The target is a Methionyl/Leucyl tRNA synthetase domain-containing protein from Bacteroidota.

Target sequence: MEKKEISLFVKCPLCGKSLMDDEFLLGNKPSVRVNIQTVEDRGVLHLCSIYGCTLKHIGIPVAEGEVVDMFCPHCNKELGISDKCPECEAPMVSFVIRAGGVVRICSRNGCASHHIVFKDVADEMSKFYYEYGF

Starting nanobody, numbered sequentially along its chain: QVQLVESGGGVVQPGRSLRLSCAASGFISDFRSIGWYRQAPGKQRELVARIYISSGIIFYADSVKGRFTISRDNSKNTMYLQMNSLKPEDTAVYYCAAISNGETWGQITHWGQGTQVTVSS

Predicted starting complex, target first:
Amino acid sequence: MEKKEISLFVKCPLCGKSLMDDEFLLGNKPSVRVNIQTVEDRGVLHLCSIYGCTLKHIGIPVAEGEVVDMFCPHCNKELGISDKCPECEAPMVSFVIRAGGVVRICSRNGCASHHIVFKDVADEMSKFYYEYGF
Amino acid sequence: QVQLVESGGGVVQPGRSLRLSCAASGFISDFRSIGWYRQAPGKQRELVARIYISSGIIFYADSVKGRFTISRDNSKNTMYLQMNSLKPEDTAVYYCAAISNGETWGQITHWGQGTQVTVSS
Repeated sequence: MEKKEISLFVKCPLCGKSLMDDEFLLGNKPSVRVNIQTVEDRGVLHLCSIYGCTLKHIGIPVAEGEVVDMFCPHCNKELGISDKCPECEAPMVSFVIRAGGVVRICSRNGCASHHIVFKDVADEMSKFYYEYGF
Repeated sequence: QVQLVESGGGVVQPGRSLRLSCAASGFISDFRSIGWYRQAPGKQRELVARIYISSGIIFYADSVKGRFTISRDNSKNTMYLQMNSLKPEDTAVYYCAAISNGETWGQITHWGQGTQVTVSS
């Protein structure tokens, strides 16, 4: 009956600094903060740190379907990767999970596609998803 | 200073094709991304297609997917938009837009002047 929330602690894959924002909560947990850029604007994005939670706060106008470039607020380097979203083919963005593994999210506004990759534990990841019904 | 110049716009009948060109004064291989936006009268500017240069990933808006093709020719330092099966709702000013290559946040967006595409009977 009780659902356990998985609140991820994520870091920049480039500089290793925490992306958690304790002063901006989503779902009563620290949010993930990144700098973002569209062709027309620059600003801040806060993402829900709870896995499967789609709450977000976008600090600039972003049209539905627009691809957003994401950057680490500490080192200012891009967080994007070359992989395409399986749902919409937009670029995926990666965050390193402190406990190990990587979470990838779609960079297209309005797409909720995301997944976790466990380095060296793909079989355990499959068992995890099977046991918990993800 | 990077400059972008669009060409190839015009008036065409529905169902026909046009190819837009965007000539860049700097090397296209040096951009982080480059692509096409359009703005119809009374509407907000919208993304049409974009190439992420390093990864080679190409993104298309749903409204044009399957009909439009973005490409580039680095030897001519030119990006193209092949627009097939044109519809009246594709009528807009089309803009070339590029973000300078740099791994850091705050890169400058360069815009062209725009080229008019009109699809009418």

All structures here are computed, and every effect on binding is predicted from them rather than measured.

## Trial 1: I57W

Problem: Binder I57, in CDR2, rests against target K84. Following I57W, how does predicted binding compare with the baseline, the starting design?

Solution: It is predicted to be far worse, and the baseline stays. The variant has no reliable docking position, perhaps because tryptophan is too bulky here.

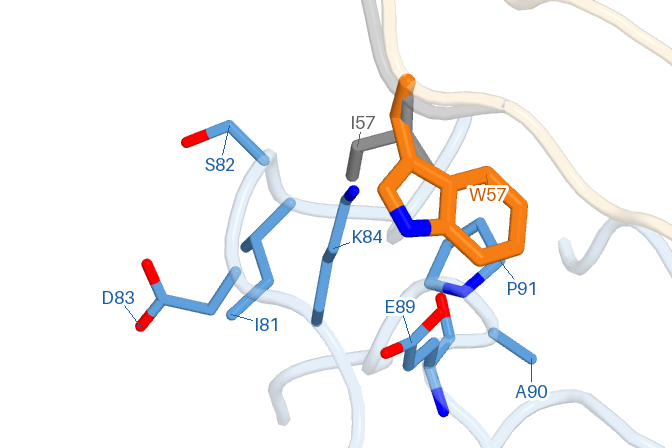
I57W laid onto the earlier pose near target D83, K84 and P91, with the old side chain gray, the new one orange and target residues blue. Only one of the repeated predictions is pictured each time, with dashes for its possible hydrogen bonds; the text follows the consensus of the predictions, so the two can differ.

## Trial 2: S55F and E103K

Problem: Binder S55 in CDR2 has no consistent contact, while E103 in CDR3 shares a backbone hydrogen bond with target E78. In which direction, if any, does S55F with E103K move binding?

Solution: Predicted binding falls sharply, so both are dropped. The binder cannot be placed with confidence, and neither mutation can be singled out as the cause.

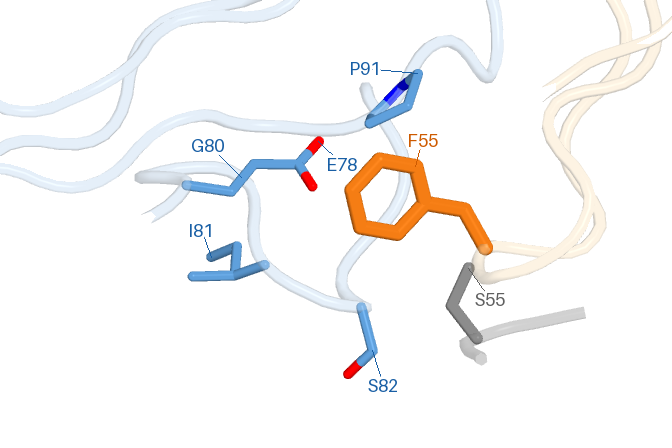
S55F near target E78, I81 and S82.

## Trial 3: Q107R

Problem: Binder Q107, in CDR3, hydrogen-bonds through its backbone to target Q37 and R42. Does Q107R favor or disfavor binding?

Solution: It favors predicted binding and enters the baseline. R107 keeps the bond to Q37, lies against target F71 and forms salt bridges with target D69 and E78. Its long, positive side chain probably suits this acidic patch.

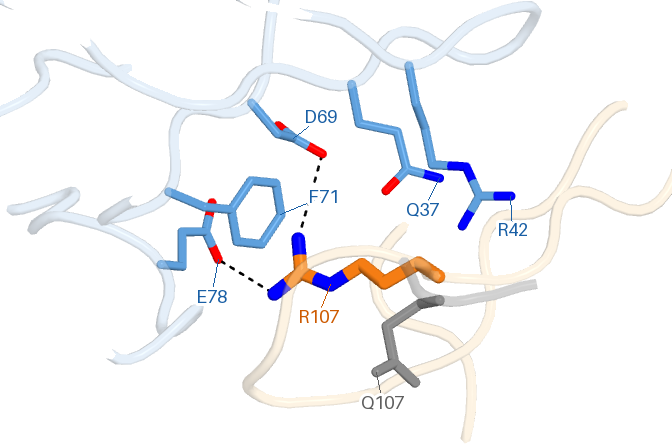
Q107R among target Q37, D69, F71 and E78.

## Trial 4: T109Y

Problem: Binder T109, in CDR3, touches target V39 and hydrogen-bonds to its backbone. Would T109Y make binding weaker or stronger?

Solution: Weaker, by prediction, so T109 stays. Tyrosine still contacts V39 but loses the hydrogen bond, and binder E103 and W105 lose bonds to the target backbone. The larger ring may unsettle CDR3, outweighing a salt bridge gained between binder R50 and target D69.

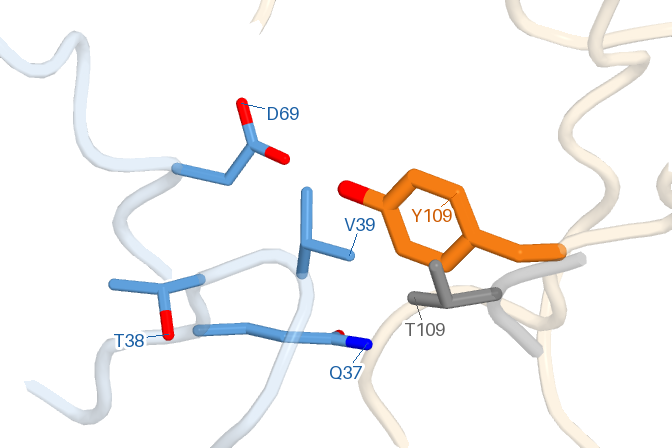
T109Y beside target Q37, T38 and V39.

## Trial 5: Y52R and I99Y

Problem: Binder Y52 in CDR2 lies against target V67, and I99 in CDR3 against target V39. Following Y52R and I99Y, how does the binder compare with the baseline?

Solution: It is expected to bind far worse and is set aside. No dependable pose emerges. A charge beside one valine or extra bulk beside the other could be responsible, but the pair does not tell us which.

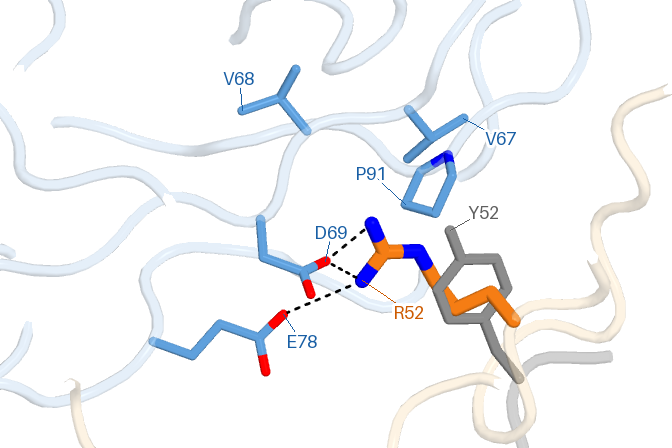
Y52R near target V67, D69 and P91.

## Trial 6: R32N

Problem: Binder R32, in CDR1, forms a salt bridge with target E78. Which way, if at all, does R32N move binding?

Solution: Downward: predicted binding deteriorates, and R32 stays. Asparagine only grazes E78, the binder shifts, and binder E103 and W105 lose hydrogen bonds to the target backbone. The salt bridge plausibly helps hold this baseline in position.

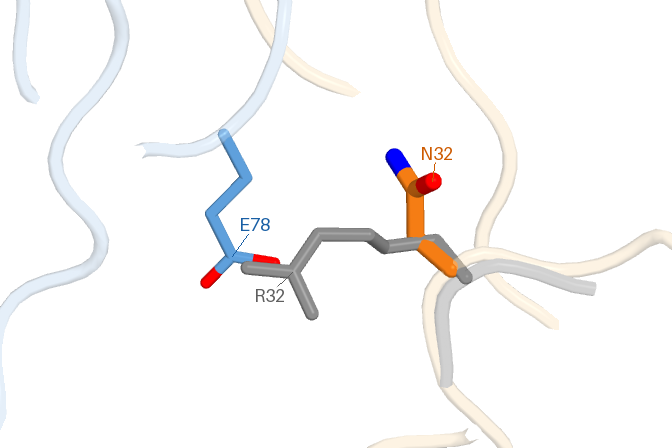
R32N and target E78, with the old binder laid onto the new pose.

## Trial 7: E103T and G106Q

Problem: In the binder's CDR3, E103 and G106 make backbone hydrogen bonds to target E78 and Q37, respectively. Does E103T with G106Q favor or disfavor binding?

Solution: The pair disfavors predicted binding and is dropped. T103 preserves its bond, whereas Q106 loses the one to Q37 and merely brushes target R42. The loop may need glycine's flexibility, although neither mutation is tested alone.

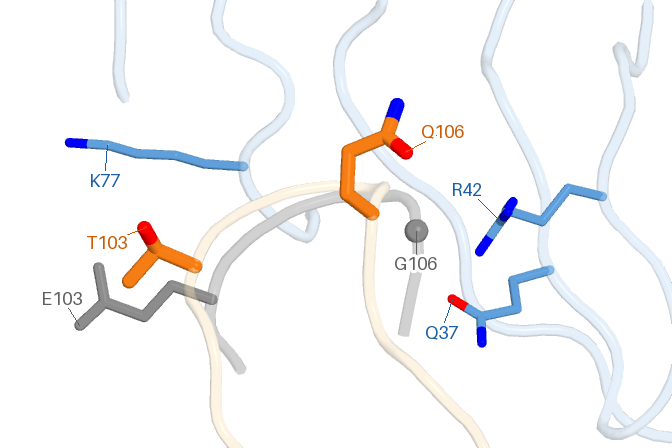
E103T and G106Q with target Q37, R42 and K77.

## Trial 8: R107T

Problem: Binder R107 pairs with target D69 and E78, touches F71 and bonds through its backbone to Q37. Would R107T weaken or strengthen binding?

Solution: Weaker binding is predicted, so arginine remains. Threonine makes only glancing contact with target Q37 and R42, the pose moves, and binder T109 lets go of target V39. This short, branched side chain probably cannot reach the patch that arginine covers.

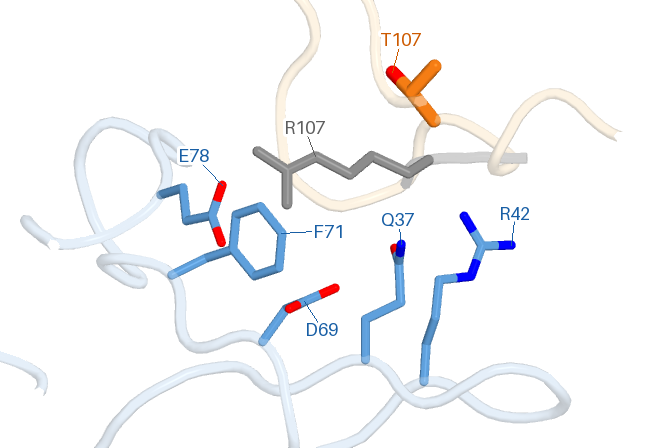
R107T among target Q37, R42, D69 and E78.

## Trial 9: A97V

Problem: Binder A97, at the base of CDR3, scarcely reaches target V39. Following A97V, how does binding compare with the baseline?

Solution: It is predicted to be better, and A97V joins Q107R in the baseline. Valine sits against V39, its two extra methyl groups likely filling a small hydrophobic gap. Binder Y37 and R50 also gain contacts with target E66, and binder L47 with target V67.

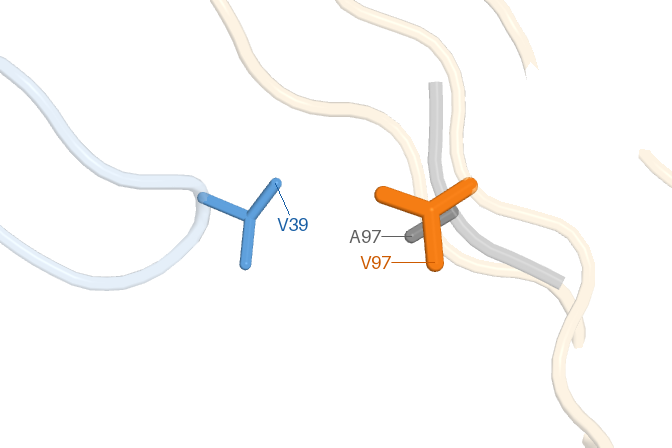
A97V beside target V39.

## Trial 10: R32N and T109Y

Problem: Binder R32 still pairs with target E78, and binder T109 touches and hydrogen-bonds to target V39. What is the direction of any change in binding with R32N and T109Y together?

Solution: Upward: predicted binding improves, and both enter the baseline. N32 hardly meets E78, and Y109 contacts V39 without the hydrogen bond. Binder R50 gains a salt bridge to target D69, while binder I57 and W105 gain packing against target D83 and I36. Binder Y37 and L47 lose their recent contacts.

Each mutation alone lowered predicted binding before V97 was present. The gain may therefore depend on their pairing, on V97, or on both; the contacts do not settle it.

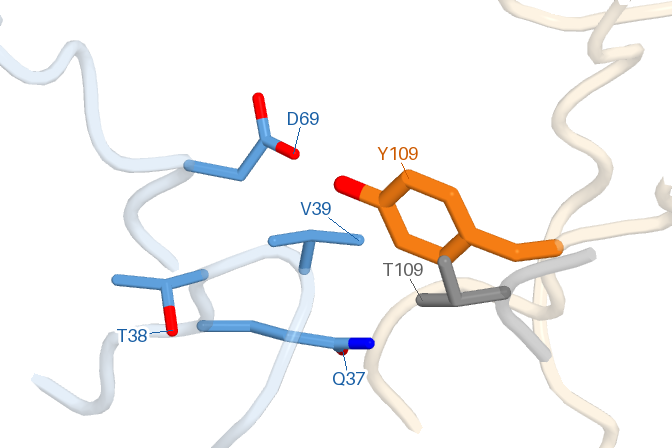
T109Y near target Q37, V39 and D69.

## Trial 11: R50K

Problem: Binder R50, in CDR2, makes a salt bridge with target D69. Does R50K favor or disfavor binding?

Solution: It strongly disfavors predicted binding, so R50 stays. Lysine keeps the positive charge yet only skims D69. The bridge likely needs arginine's longer reach and its flat guanidinium group, which can donate several hydrogen bonds.

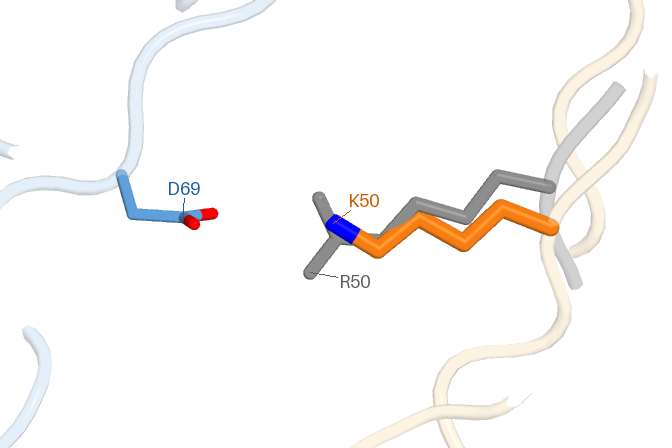
R50K beside target D69.

## Trial 12: I57K and R107L

Problem: Binder I57 lies against target D83, K84 and P91, while binder R107 contacts target Q37, R42, F71 and E78. Would I57K with R107L bind more weakly or more strongly?

Solution: Far more weakly, by prediction, and neither is kept. K57 trades its packing for a hydrogen bond to the backbone of target S82, and binder F59 moves off target V67 and R108. L107 retains its backbone bonds and touches target D69 and F71, but cannot form the E78 salt bridge. Disturbed CDR2 packing, the lost charge pair or both could explain the drop.

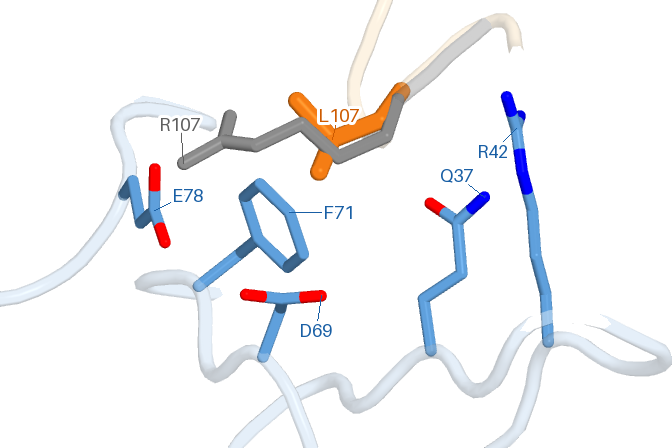
R107L among target Q37, D69, F71 and E78.

## Trial 13: Y52N

Problem: Binder Y52 now rests on target P91. Following Y52N, how does the binder compare with the baseline?

Solution: It is expected to bind far worse, so tyrosine stays. The variant finds no reliable pose. Aromatic rings stack well against proline, and a small polar amide probably cannot replace that surface.

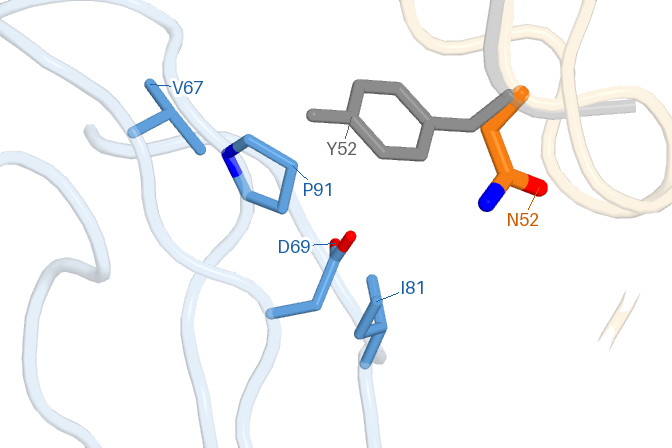
Y52N laid onto the earlier pose, near target V67, I81 and P91.

## Trial 14: N32F and I58V

Problem: Binder N32 lightly touches target E78, and I58 in CDR2 just reaches target E89. In which direction, if any, does N32F with I58V move binding?

Solution: Steeply downward in the prediction, and both are discarded. F32 settles against target E78 and I81, while V58 remains peripheral. A nonpolar ring might deprive E78 of water, but the contacts do not clearly explain the loss, and the two mutations are not separated.

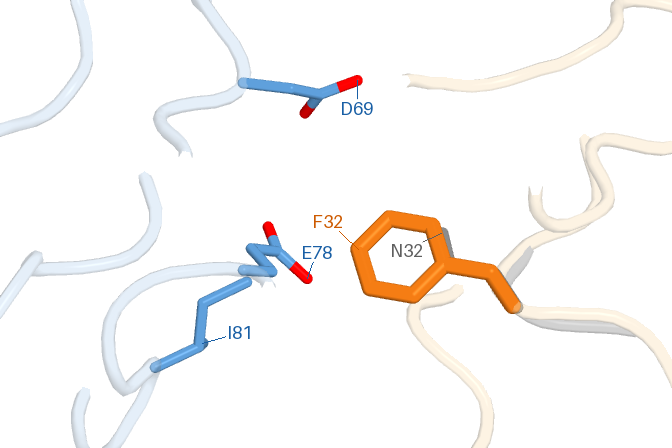
N32F with target D69, E78 and I81.

## Trial 15: R107Y

Problem: Binder R107 bonds through its backbone to target Q37 and R42, leans on Q37 and F71, and pairs with E78. Does R107Y favor or disfavor binding?

Solution: It is predicted to do neither, and the baseline holds. Tyrosine keeps both backbone bonds, covers target D69, F71 and E78, and hydrogen-bonds to E78. These contacts may compensate for the missing salt bridge.

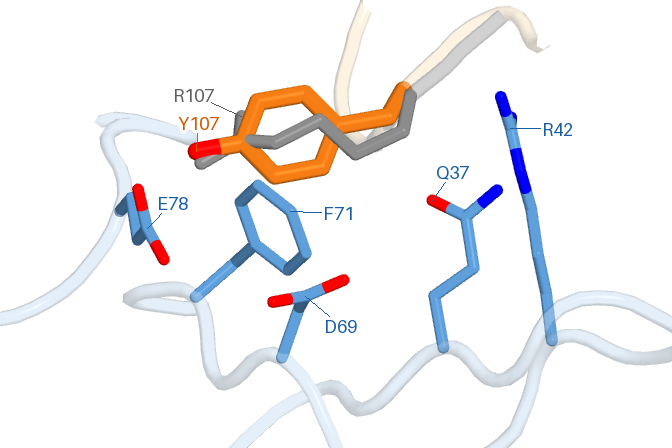
R107Y among target R42, D69, F71 and E78.

## Trial 16: R107Q

Problem: R107Q returns the binder's starting glutamine in place of the arginine that contacts target Q37, R42, F71 and E78. Would binding be weaker or stronger?

Solution: Probably neither: the predictions are roughly equal, and R107 stays. Glutamine keeps the backbone bond to Q37, hydrogen-bonds to target D69, and lies against D69 and F71. It lacked those last contacts in the starting design, which may be why arginine's earlier advantage disappears.

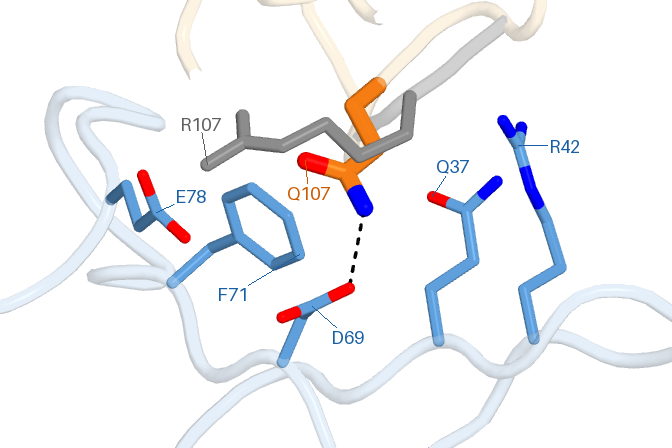
R107Q among target Q37, D69, F71 and E78.

## Trial 17: R50L

Problem: R50L puts a nonpolar side chain where binder R50 pairs with target D69. How does binding compare with the baseline?

Solution: It is predicted to be far worse, so R50 remains. Leucine makes no lasting contact with the target. Together with R50K, this suggests that D69 needs a partner with both charge and reach.

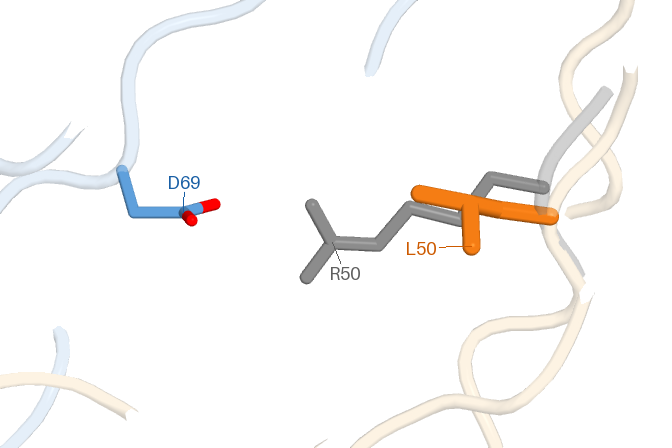
R50L beside target D69.

## What the predictions favor

The best-ranked design carries R32N, A97V, Q107R and T109Y. Its interface is modelled with confidence, and it is predicted to bind far better than the start.

Final sequence: QVQLVESGGGVVQPGRSLRLSCAASGFISDFNSIGWYRQAPGKQRELVARIYISSGIIFYADSVKGRFTISRDNSKNTMYLQMNSLKPEDTAVYYCVAISNGETWGRIYHWGQGTQVTVSS

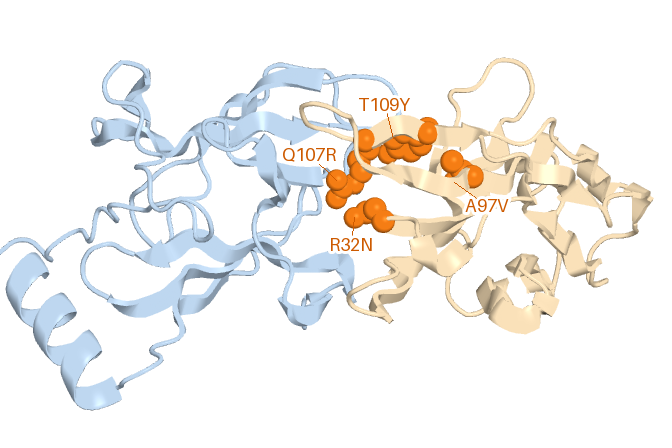
The final complex, with the target pale blue, the binder pale orange and side chains that differ from the start as orange spheres.

In the binder's CDR2, the predictions favor arginine at 50 for target D69, tyrosine at 52 against target P91, and a compact hydrophobic residue, isoleucine, at 57 against target D83, K84 and P91. Around target V39 they favor a hydrophobic cluster, with valine preferred to alanine at binder position 97, alongside binder Y37, Y109 and W111. Binder F59 and W105 pack broadly, and binder D62 pairs with target R108, though no trial varies these three.

Binder position 107 appears to need enough length to reach target F71 and a polar group for D69 or E78. Arginine, tyrosine and glutamine serve about equally in the final setting. Binder N32 and Y109 are favored as a pair in the presence of V97, and should not be assumed to help separately.

The predictions argue against lysine or leucine at binder position 50, asparagine at 52, tryptophan at 57 and threonine at 107. Replacing binder G106 or putting a nonpolar ring at 32 also calls for caution, although that evidence comes only from paired mutations.